Researcher: The starting design is an antibody Fv against a DUF1858 domain-containing protein from Candidatus Schekmanbacteria.

Target: MPGQINKDMLIGDIIKLYPKAKEIIEKYFWEGCFTCPGINIESLSFGANIHGIDVNKIVNEINSKVKS

Starting design: VH: QVQLQQSGGGSVKPGGSLKLSCSASGFTYRNPYMSWVRQTPEKRLEWVASMDPYGYISYPDTVKGRFTISRDTVKNIVYLQMSSLRSEDTAMYYCVRVEKGYRYWGQGTTVTVSS VL: DVLLTQTPLSLPVSLGEQASISCRSSQSLDDDILFTYLEWYLQKPGQSPKLLIYKASKRASGVPDRFSGSGSGTDFTLKISRVEAEDLGIYYCFQKTQYSPTFGGGTKLEIK

This is the structural model for those sequences.
Amino acid sequence: MPGQINKDMLIGDIIKLYPKAKEIIEKYFWEGCFTCPGINIESLSFGANIHGIDVNKIVNEINSKVKS
Amino acid sequence: QVQLQQSGGGSVKPGGSLKLSCSASGFTYRNPYMSWVRQTPEKRLEWVASMDPYGYISYPDTVKGRFTISRDTVKNIVYLQMSSLRSEDTAMYYCVRVEKGYRYWGQGTTVTVSS
Amino acid sequence: DVLLTQTPLSLPVSLGEQASISCRSSQSLDDDILFTYLEWYLQKPGQSPKLLIYKASKRASGVPDRFSGSGSGTDFTLKISRVEAEDLGIYYCFQKTQYSPTFGGGTKLEIK
Repeated sequence: MPGQINKDMLIGDIIKLYPKAKEIIEKYFWEGCFTCPGINIESLSFGANIHGIDVNKIVNEINSKVKS
Repeated sequence: QVQLQQSGGGSVKPGGSLKLSCSASGFTYRNPYMSWVRQTPEKRLEWVASMDPYGYISYPDTVKGRFTISRDTVKNIVYLQMSSLRSEDTAMYYCVRVEKGYRYWGQGTTVTVSS
Repeated sequence: DVLLTQTPLSLPVSLGEQASISCRSSQSLDDDILFTYLEWYLQKPGQSPKLLIYKASKRASGVPDRFSGSGSGTDFTLKISRVEAEDLGIYYCFQKTQYSPTFGGGTKLEIK
């Protein structure tokens, strides 16, 4: 299996590897977040900080879901 | 109670400049998507500037090089600096704040560009 | 740019009637299978536009359930099951894809 995602990966790279992560990230960020220029050049950790979200929640949920 | 309060509009001649302000109060989310949308006298809505949560800025070609969006995060104010104004820039200008599940619009500020 | 075409331009109705407004886009507004970047706004006389529907079918907070949105791809509909006086005004569809947000031309909902 490909390795699990971590907080330091770019948000865009996570989505390219695991498209199902879009639904999880949108749940925490906002419903239009994937149409913003910053999504492709910022880390998940930075994005979570910008949105005031505990990045560990997002990472754990994505890694749980991508195993299926 | 959340509110977007706009100011800075008015009348100018072609070639003139104006700076619009949009003051946010009562919001707890720190890094919203912010944009400026104008409504022409014909009631058409047109996007004219945006700043995403990460600070990346975009403009349509019709205003690029003439309009500048900026933000004062300490005062919670978003600005639209308009230069080289033309008659077709005459409109009601709205600031728009986007958060999860919400789209907040200011009350609008009239800009009139005429000889 | 994505062009949004609304029909009709003017929609006269009686209070209590159903109303239906169409928005067609020049390009698909679907992201993958999961996301559709289409919103509906109502601008009442003398007011700023207010969000009614986002992601094509999700009602915004405080919006009555007589408003419903549907559609995907390029063809979208806003329905009002029983028109009330406070529903009168101009309805706009709106898209925000990667680069250039655009609005439809508007549909004026008015009394017959």

How does it sit?

Modeller: Every structure and outcome here is a prediction, with no binding measurement behind it. Numbering is sequential along each chain, and binder residues carry a VH or VL label. The Fv straddles a target loop running from Trp30 to Glu42. VH CDR-H2 covers the Pro37 and Gly38 stretch and a neighbouring helix, CDR-H3 meets Trp30 and Glu31, and VL lies against Lys22, Glu26, Phe34 and Thr35. This design is the first incumbent, the standard a mutant must beat.

Researcher: What happens with VH Asn31→Lys and VL Asp31→Trp?

Modeller: The mutant ranks worse. VH Asn31 hydrogen-bonds to the backbone of target Ile50, and VL Asp31 forms a salt bridge with Lys22, which tryptophan cannot do. The mutant has no reliable pose, so its new contacts are unknown.

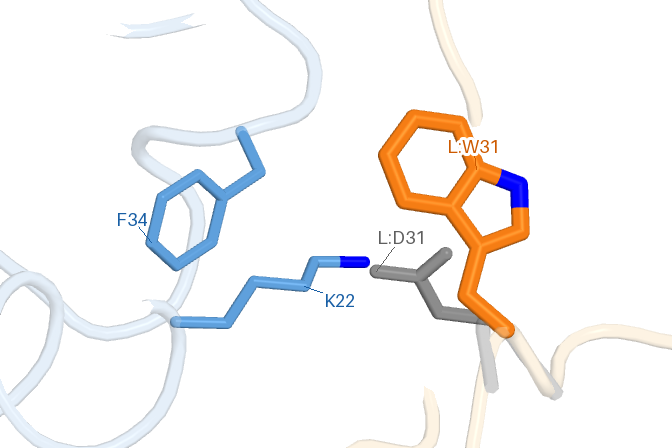
VL Asp31→Trp laid onto the earlier pose, with the old side chain gray, the new one orange, and target Lys22 and Phe34 blue. These views use one predicted model apiece and draw its polar contacts as dashes; the text follows the consensus of the predictions, so the two can differ.

Researcher: And VH Gly101→Arg with VL Tyr37→Arg?

Modeller: Predicted affinity is far lower. The VH Gly101 backbone hydrogen-bonds to target Glu31, while VL Tyr37 rests on Thr35. Arginine might seem suited to this acidic neighbourhood, but no dependable pose emerges, perhaps because the long side chains lack room.

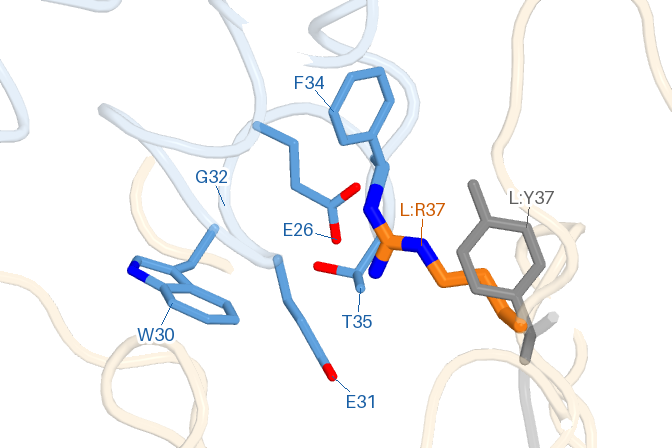
VL Tyr37→Arg beside target Glu26, Glu31 and Thr35.

Researcher: How about VH Tyr29→Phe and VL Phe35→Trp?

Modeller: It ranks about the same, so the incumbent stays. Without its hydroxyl, VH residue 29 loses its hydrogen bond to target His51, and the packing there goes too. VL Trp35 covers the same Lys22, Glu23, Glu26 and Phe34 as the smaller ring. New contacts elsewhere, such as VH Tyr54 against target Ile11, may offset the loss.

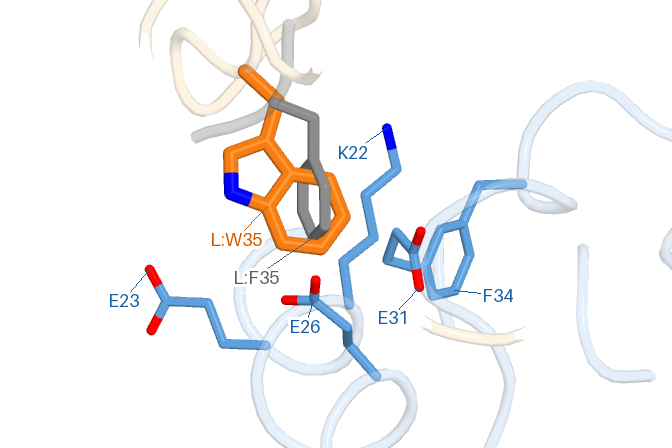
VL Phe35→Trp with target Lys22, Glu23, Glu26 and Phe34.

Researcher: What do VL Leu34→Asn and VL Tyr54→Asp do?

Modeller: Together they rank far worse. VL Leu34 only grazes target Glu23, but the framework residue VL Tyr54 lies against Glu31. An aspartate there could repel that glutamate, though the mutant cannot be placed well enough to tell.

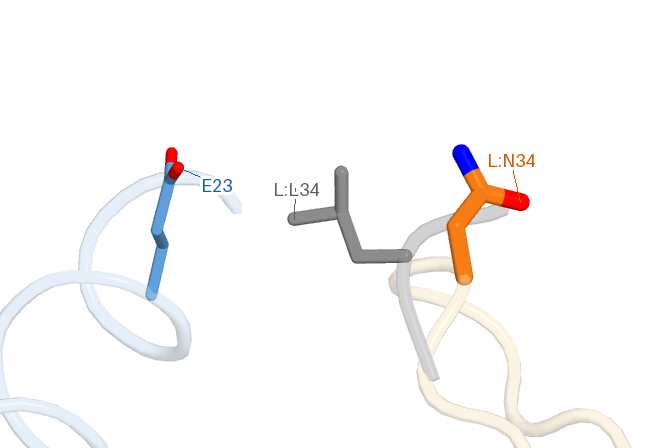
VL Leu34→Asn laid onto the earlier pose, near target Glu23.

Researcher: VH Asp52→Ser with VH Arg103→His?

Modeller: This also ranks far worse. VH Asp52 fits against target Cys36 and Pro37 and hydrogen-bonds to the Gly38 backbone, while VH Arg103 makes a salt bridge with Glu31. The new pose is uncertain, but both replacements are shorter and histidine is mostly neutral, so either anchor could fail.

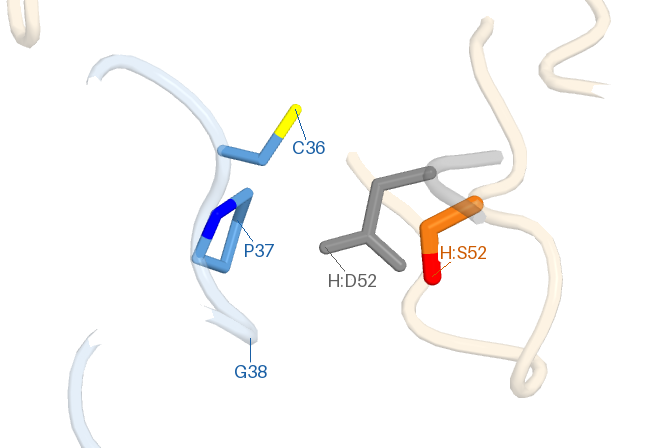
VH Asp52→Ser laid onto the earlier pose, by target Cys36, Pro37 and Gly38.

Researcher: What about VH Tyr56→Phe and VL Tyr37→Asn?

Modeller: Predicted affinity is much lower, with no trustworthy pose. Phenylalanine lacks the hydroxyl available to VH Tyr56 for its hydrogen bond with target Glu42, and asparagine probably cannot replace the VL ring against Thr35.

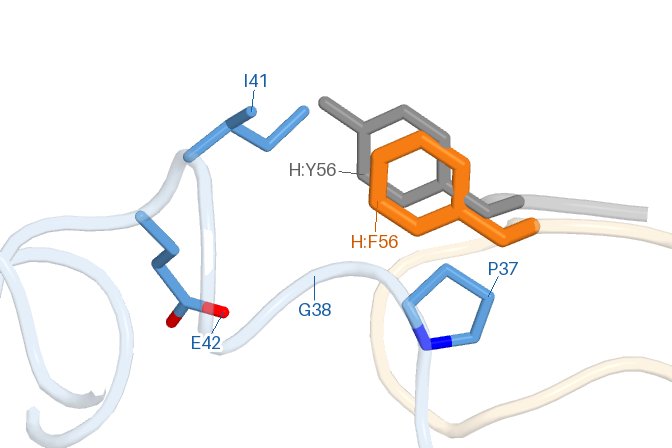
VH Tyr56→Phe with target Pro37, Gly38, Ile41 and Glu42.

Researcher: And VH Val98→Met with VL Gln98→Ile?

Modeller: That mutant ranks better and becomes the incumbent. VH Met98 leans on target Trp30, as valine does. VL Ile98 trades a hydrogen bond to the backbone of target Phe34 for packing against Thr35 and Pro37, suggesting that this patch suits a nonpolar side chain. VH Tyr54 also gains a hydrogen bond to target His51. Either mutation could be responsible.

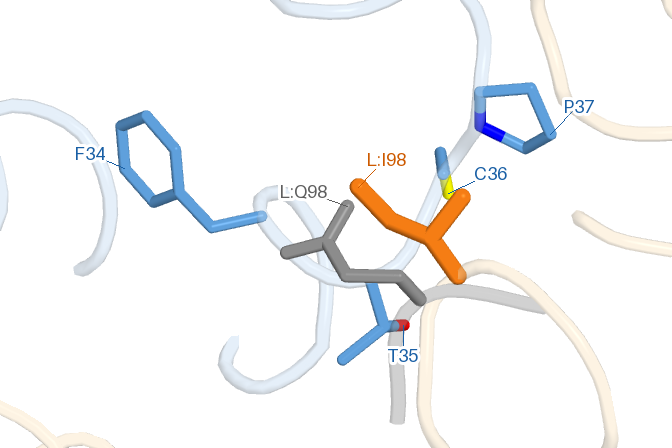
VL Gln98→Ile along target Phe34, Thr35, Cys36 and Pro37.

Researcher: How do VH Ser58→Pro and VL Tyr37→Phe fare?

Modeller: They rank far worse. VH Ser58 merely brushes target Pro37, whereas VL Tyr37 now nestles against Trp30, Glu31, Gly32 and Thr35. The mutant's placement is unresolved; proline may distort CDR-H2, or the missing hydroxyl may matter.

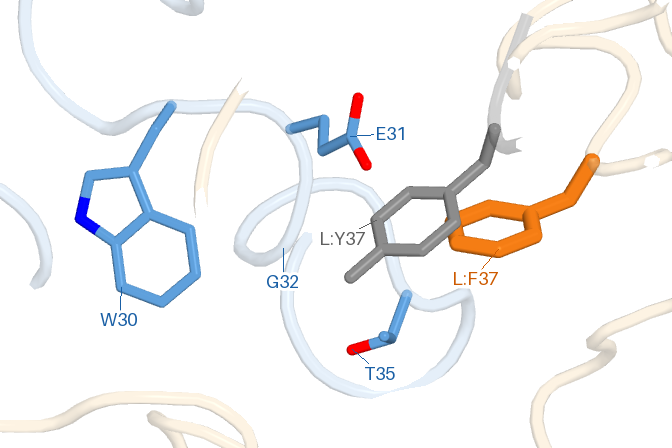
VL Tyr37→Phe with target Trp30, Glu31, Gly32 and Thr35.

Researcher: What about VH Arg30→Ser with the reversal VL Ile98→Gln?

Modeller: Predicted affinity is lower. VH residue 30 gives up a hydrogen bond to the backbone of target Asn49, and VL residue 98 loses its packing against Thr35 and Pro37. Neither replacement holds a lasting contact. This fits a useful role for isoleucine without isolating it.

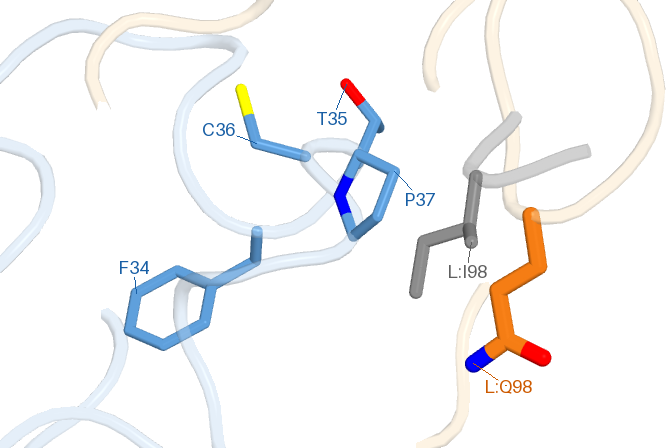
VL Ile98→Gln beside target Phe34, Thr35 and Pro37.

Researcher: VL Lys96→Arg together with VL Thr97→Pro?

Modeller: The pair ranks worse. VL Lys96 hydrogen-bonds to both the backbone and side chain of target Thr35, while the arginine only skims Glu31 and Gly32. VL Pro97 engages more than the threonine, touching target Gly32 and bonding to Thr35 through its backbone. However, VH Asp52 loses its hold on target Pro37 and Gly38, so a reshaped CDR-L3 may disturb the VH side.

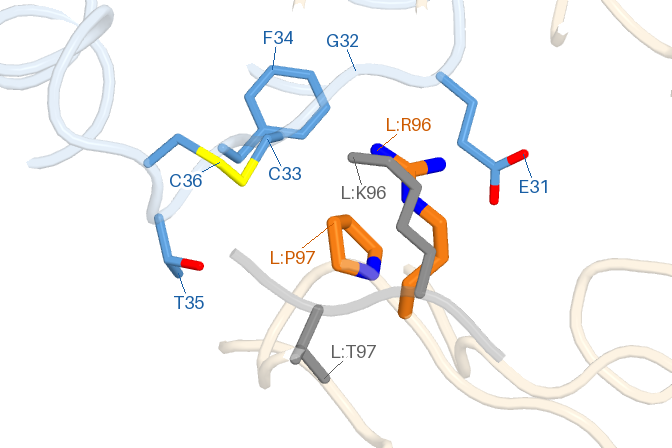
VL Lys96→Arg and VL Thr97→Pro near target Glu31, Gly32 and Thr35.

Researcher: What comes of VH Tyr33→Phe and VH Tyr102→Pro?

Modeller: Far lower predicted affinity. VH Tyr33 sits against target Trp30 and Cys36, and VH Tyr102 hardly reaches Glu31. With no credible mutant pose, the contacts cannot settle the cause, though proline could bend CDR-H3 between two residues that hold target Glu31.

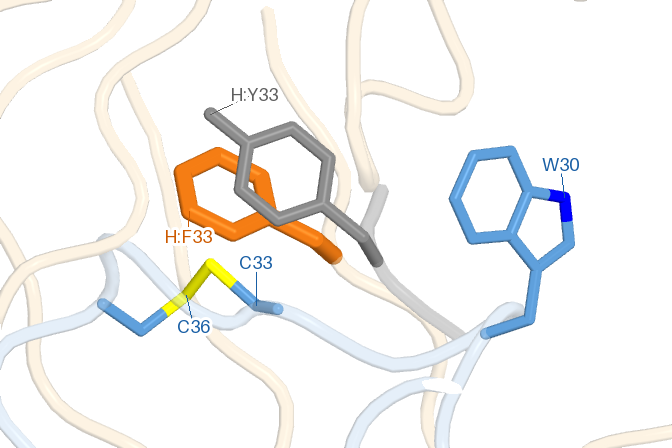
VH Tyr33→Phe with target Trp30, Cys33 and Cys36.

Researcher: How about VH Tyr54→Phe and VL Pro101→Ala?

Modeller: Predicted affinity is higher, and both mutations carry forward. VH Phe54 gives up the hydrogen bond to target His51, but keeps Gly38, Ile39, Glu42, Phe46 and Ile50 and adds Gly47. This largely nonpolar surface may prefer a plain ring. VH Tyr56 also regains its hydrogen bond to target Glu42. VL residue 101 has no persistent target contact in either form, though it could act indirectly.

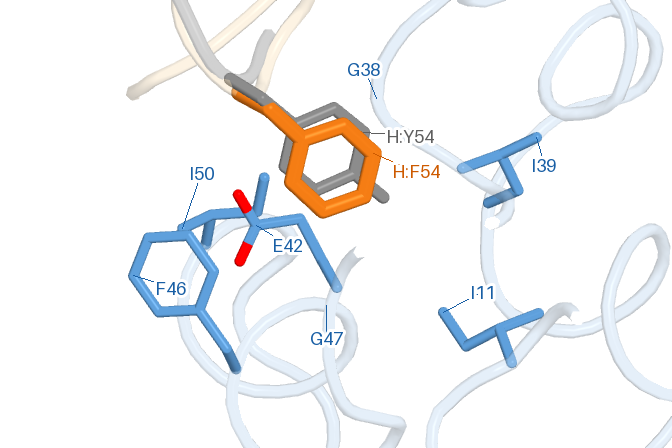
VH Tyr54→Phe among target Ile39, Glu42, Phe46, Gly47 and Ile50.

Researcher: And VH Phe54→Gln with VH Lys100→Arg?

Modeller: It ranks far worse. VH Gln54 hydrogen-bonds to target Glu42, but of the ring's broad packing only Ile50 remains. VH Arg100 reproduces lysine's contacts with target Trp30 and the Lys27 backbone. Losing the ring seems the likelier cause, and VH Asp52 loses target Pro37 and Gly38 as well.

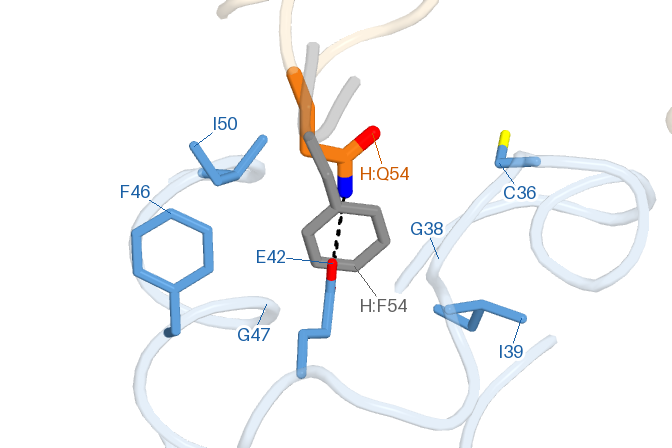
VH Phe54→Gln among target Gly38, Glu42, Phe46 and Ile50.

Researcher: What do VH Tyr56→His and VH Gly101→Arg give?

Modeller: A much lower predicted affinity. VH His56 keeps target Pro37 and Gly38 but no longer reaches Ile41 or Glu42. VH Arg101 loses the backbone hydrogen bond to target Glu31, and neighbouring VH Lys100 comes away from target Lys27 and Trp30, as though added bulk displaces CDR-H3.

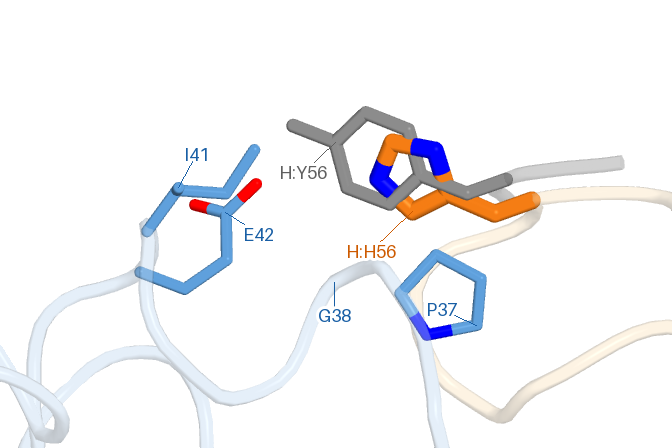
VH Tyr56→His with target Pro37, Gly38, Ile41 and Glu42.

Researcher: VH Ser58→Thr with VL Lys96→Arg?

Modeller: This ranks better and takes over as incumbent. VH Thr58, like serine, just brushes target Pro37. VL Arg96 drops lysine's bond to the backbone of target Thr35 but keeps the side-chain bond and packing. Meanwhile VL Tyr37 gains contact with target Glu31 and a hydrogen bond to the Gly32 backbone. The same arginine ranks worse alongside VL Pro97, so its setting appears to matter.

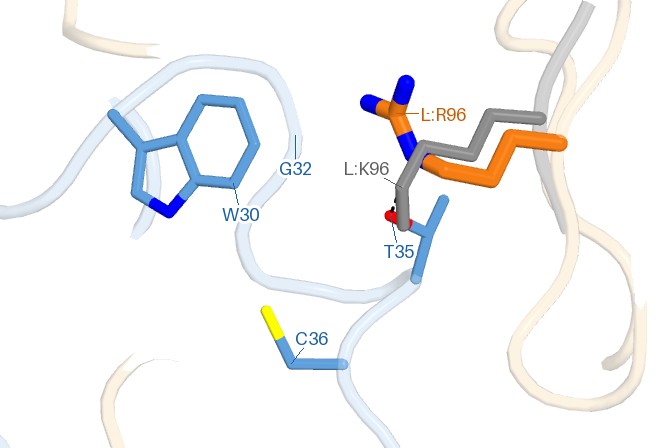
VL Lys96→Arg beside target Trp30, Gly32, Thr35 and Cys36.

Researcher: What happens with VH Gly101→Phe and VL Tyr37→Phe?

Modeller: The mutant ranks far worse. In the incumbent, VL Tyr37 hydrogen-bonds to target Glu26 and the backbones of Glu31 and Gly32; phenylalanine, lacking the hydroxyl, simply rests on Thr35. VH Phe101 loses the bond to target Glu31, and VH Tyr33 and VH Met98 both leave Trp30. Both mutations plausibly contribute.

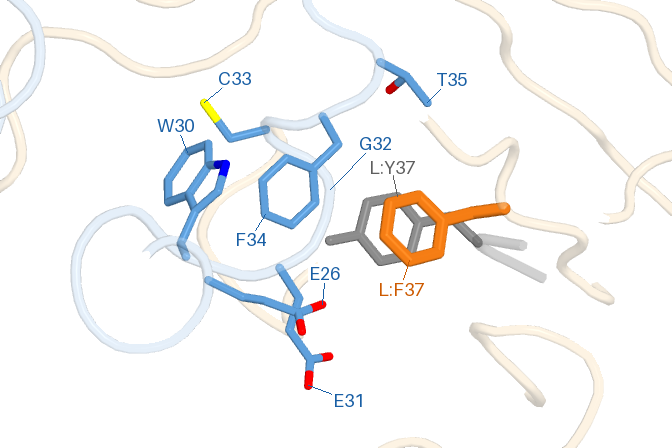
VL Tyr37→Phe near target Glu26, Glu31, Gly32 and Thr35.

Researcher: And VH Met98→Leu with VL Tyr37→Gly?

Modeller: Predicted affinity is far lower. VH Leu98 still meets target Trp30, but VL Gly37 retains none of the tyrosine's hydrogen bonds or packing. That points toward the missing tyrosine, without clearing leucine.

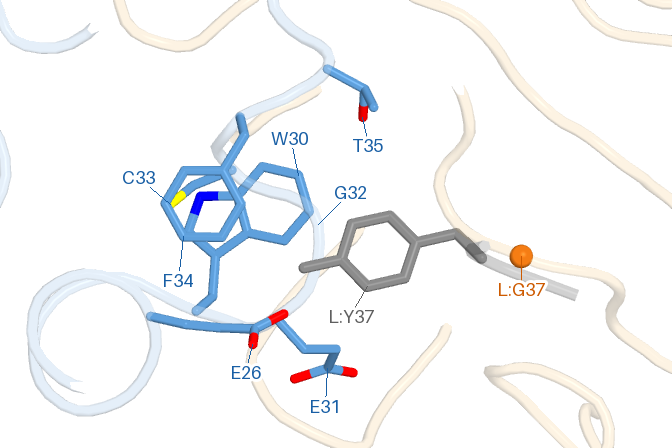
VL Tyr37→Gly near target Glu26, Glu31 and Gly32.

Researcher: Which design is best overall?

Modeller: The one carrying VH Tyr54→Phe, Ser58→Thr and Val98→Met, with VL Lys96→Arg, Gln98→Ile and Pro101→Ala. It ranks far better than the start, and its interface is confidently predicted.

Final design: VH: QVQLQQSGGGSVKPGGSLKLSCSASGFTYRNPYMSWVRQTPEKRLEWVASMDPFGYITYPDTVKGRFTISRDTVKNIVYLQMSSLRSEDTAMYYCVRMEKGYRYWGQGTTVTVSS VL: DVLLTQTPLSLPVSLGEQASISCRSSQSLDDDILFTYLEWYLQKPGQSPKLLIYKASKRASGVPDRFSGSGSGTDFTLKISRVEAEDLGIYYCFQRTIYSATFGGGTKLEIK

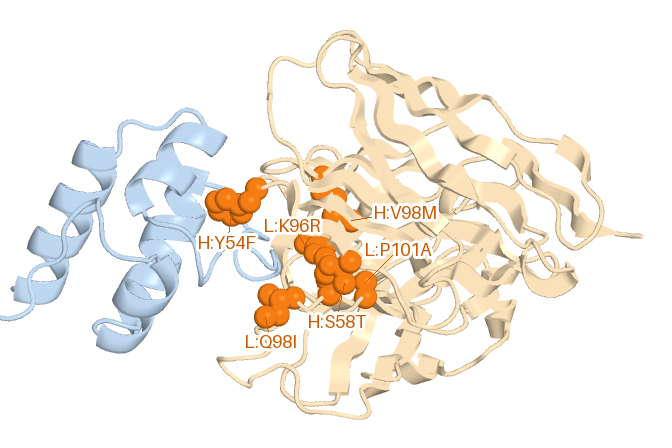
The whole final complex, with the target pale blue, the binder pale orange and the side chains that differ from the start as orange spheres.

Researcher: So what does this target want from a binder?

Modeller: The predictions favor nonpolar packing from VH Phe54 against target Ile39, Phe46 and Ile50, from VL Ile98 against Thr35 to Pro37, and from VH Met98 and VH Tyr33 against Trp30.

They also favor keeping the polar anchors. These are tyrosine at VL 37 for target Glu26 and the Glu31 and Gly32 backbone, tyrosine at VH 56 for Glu42, and aspartate at VH 52 for the Gly38 backbone. Positive side chains at VH 103 and VL 55 pair with target Glu31 and Glu26, and a long hydrogen-bond donor at VL 96 reaches Thr35.

They disfavor replacing either of those anchoring tyrosines, adding bulk at VH Gly101 or putting glutamine in place of the VH 54 ring. Every mutant that introduces a proline into a binding loop also ranks worse. Since the mutations all come in pairs, each single-position preference remains an inference.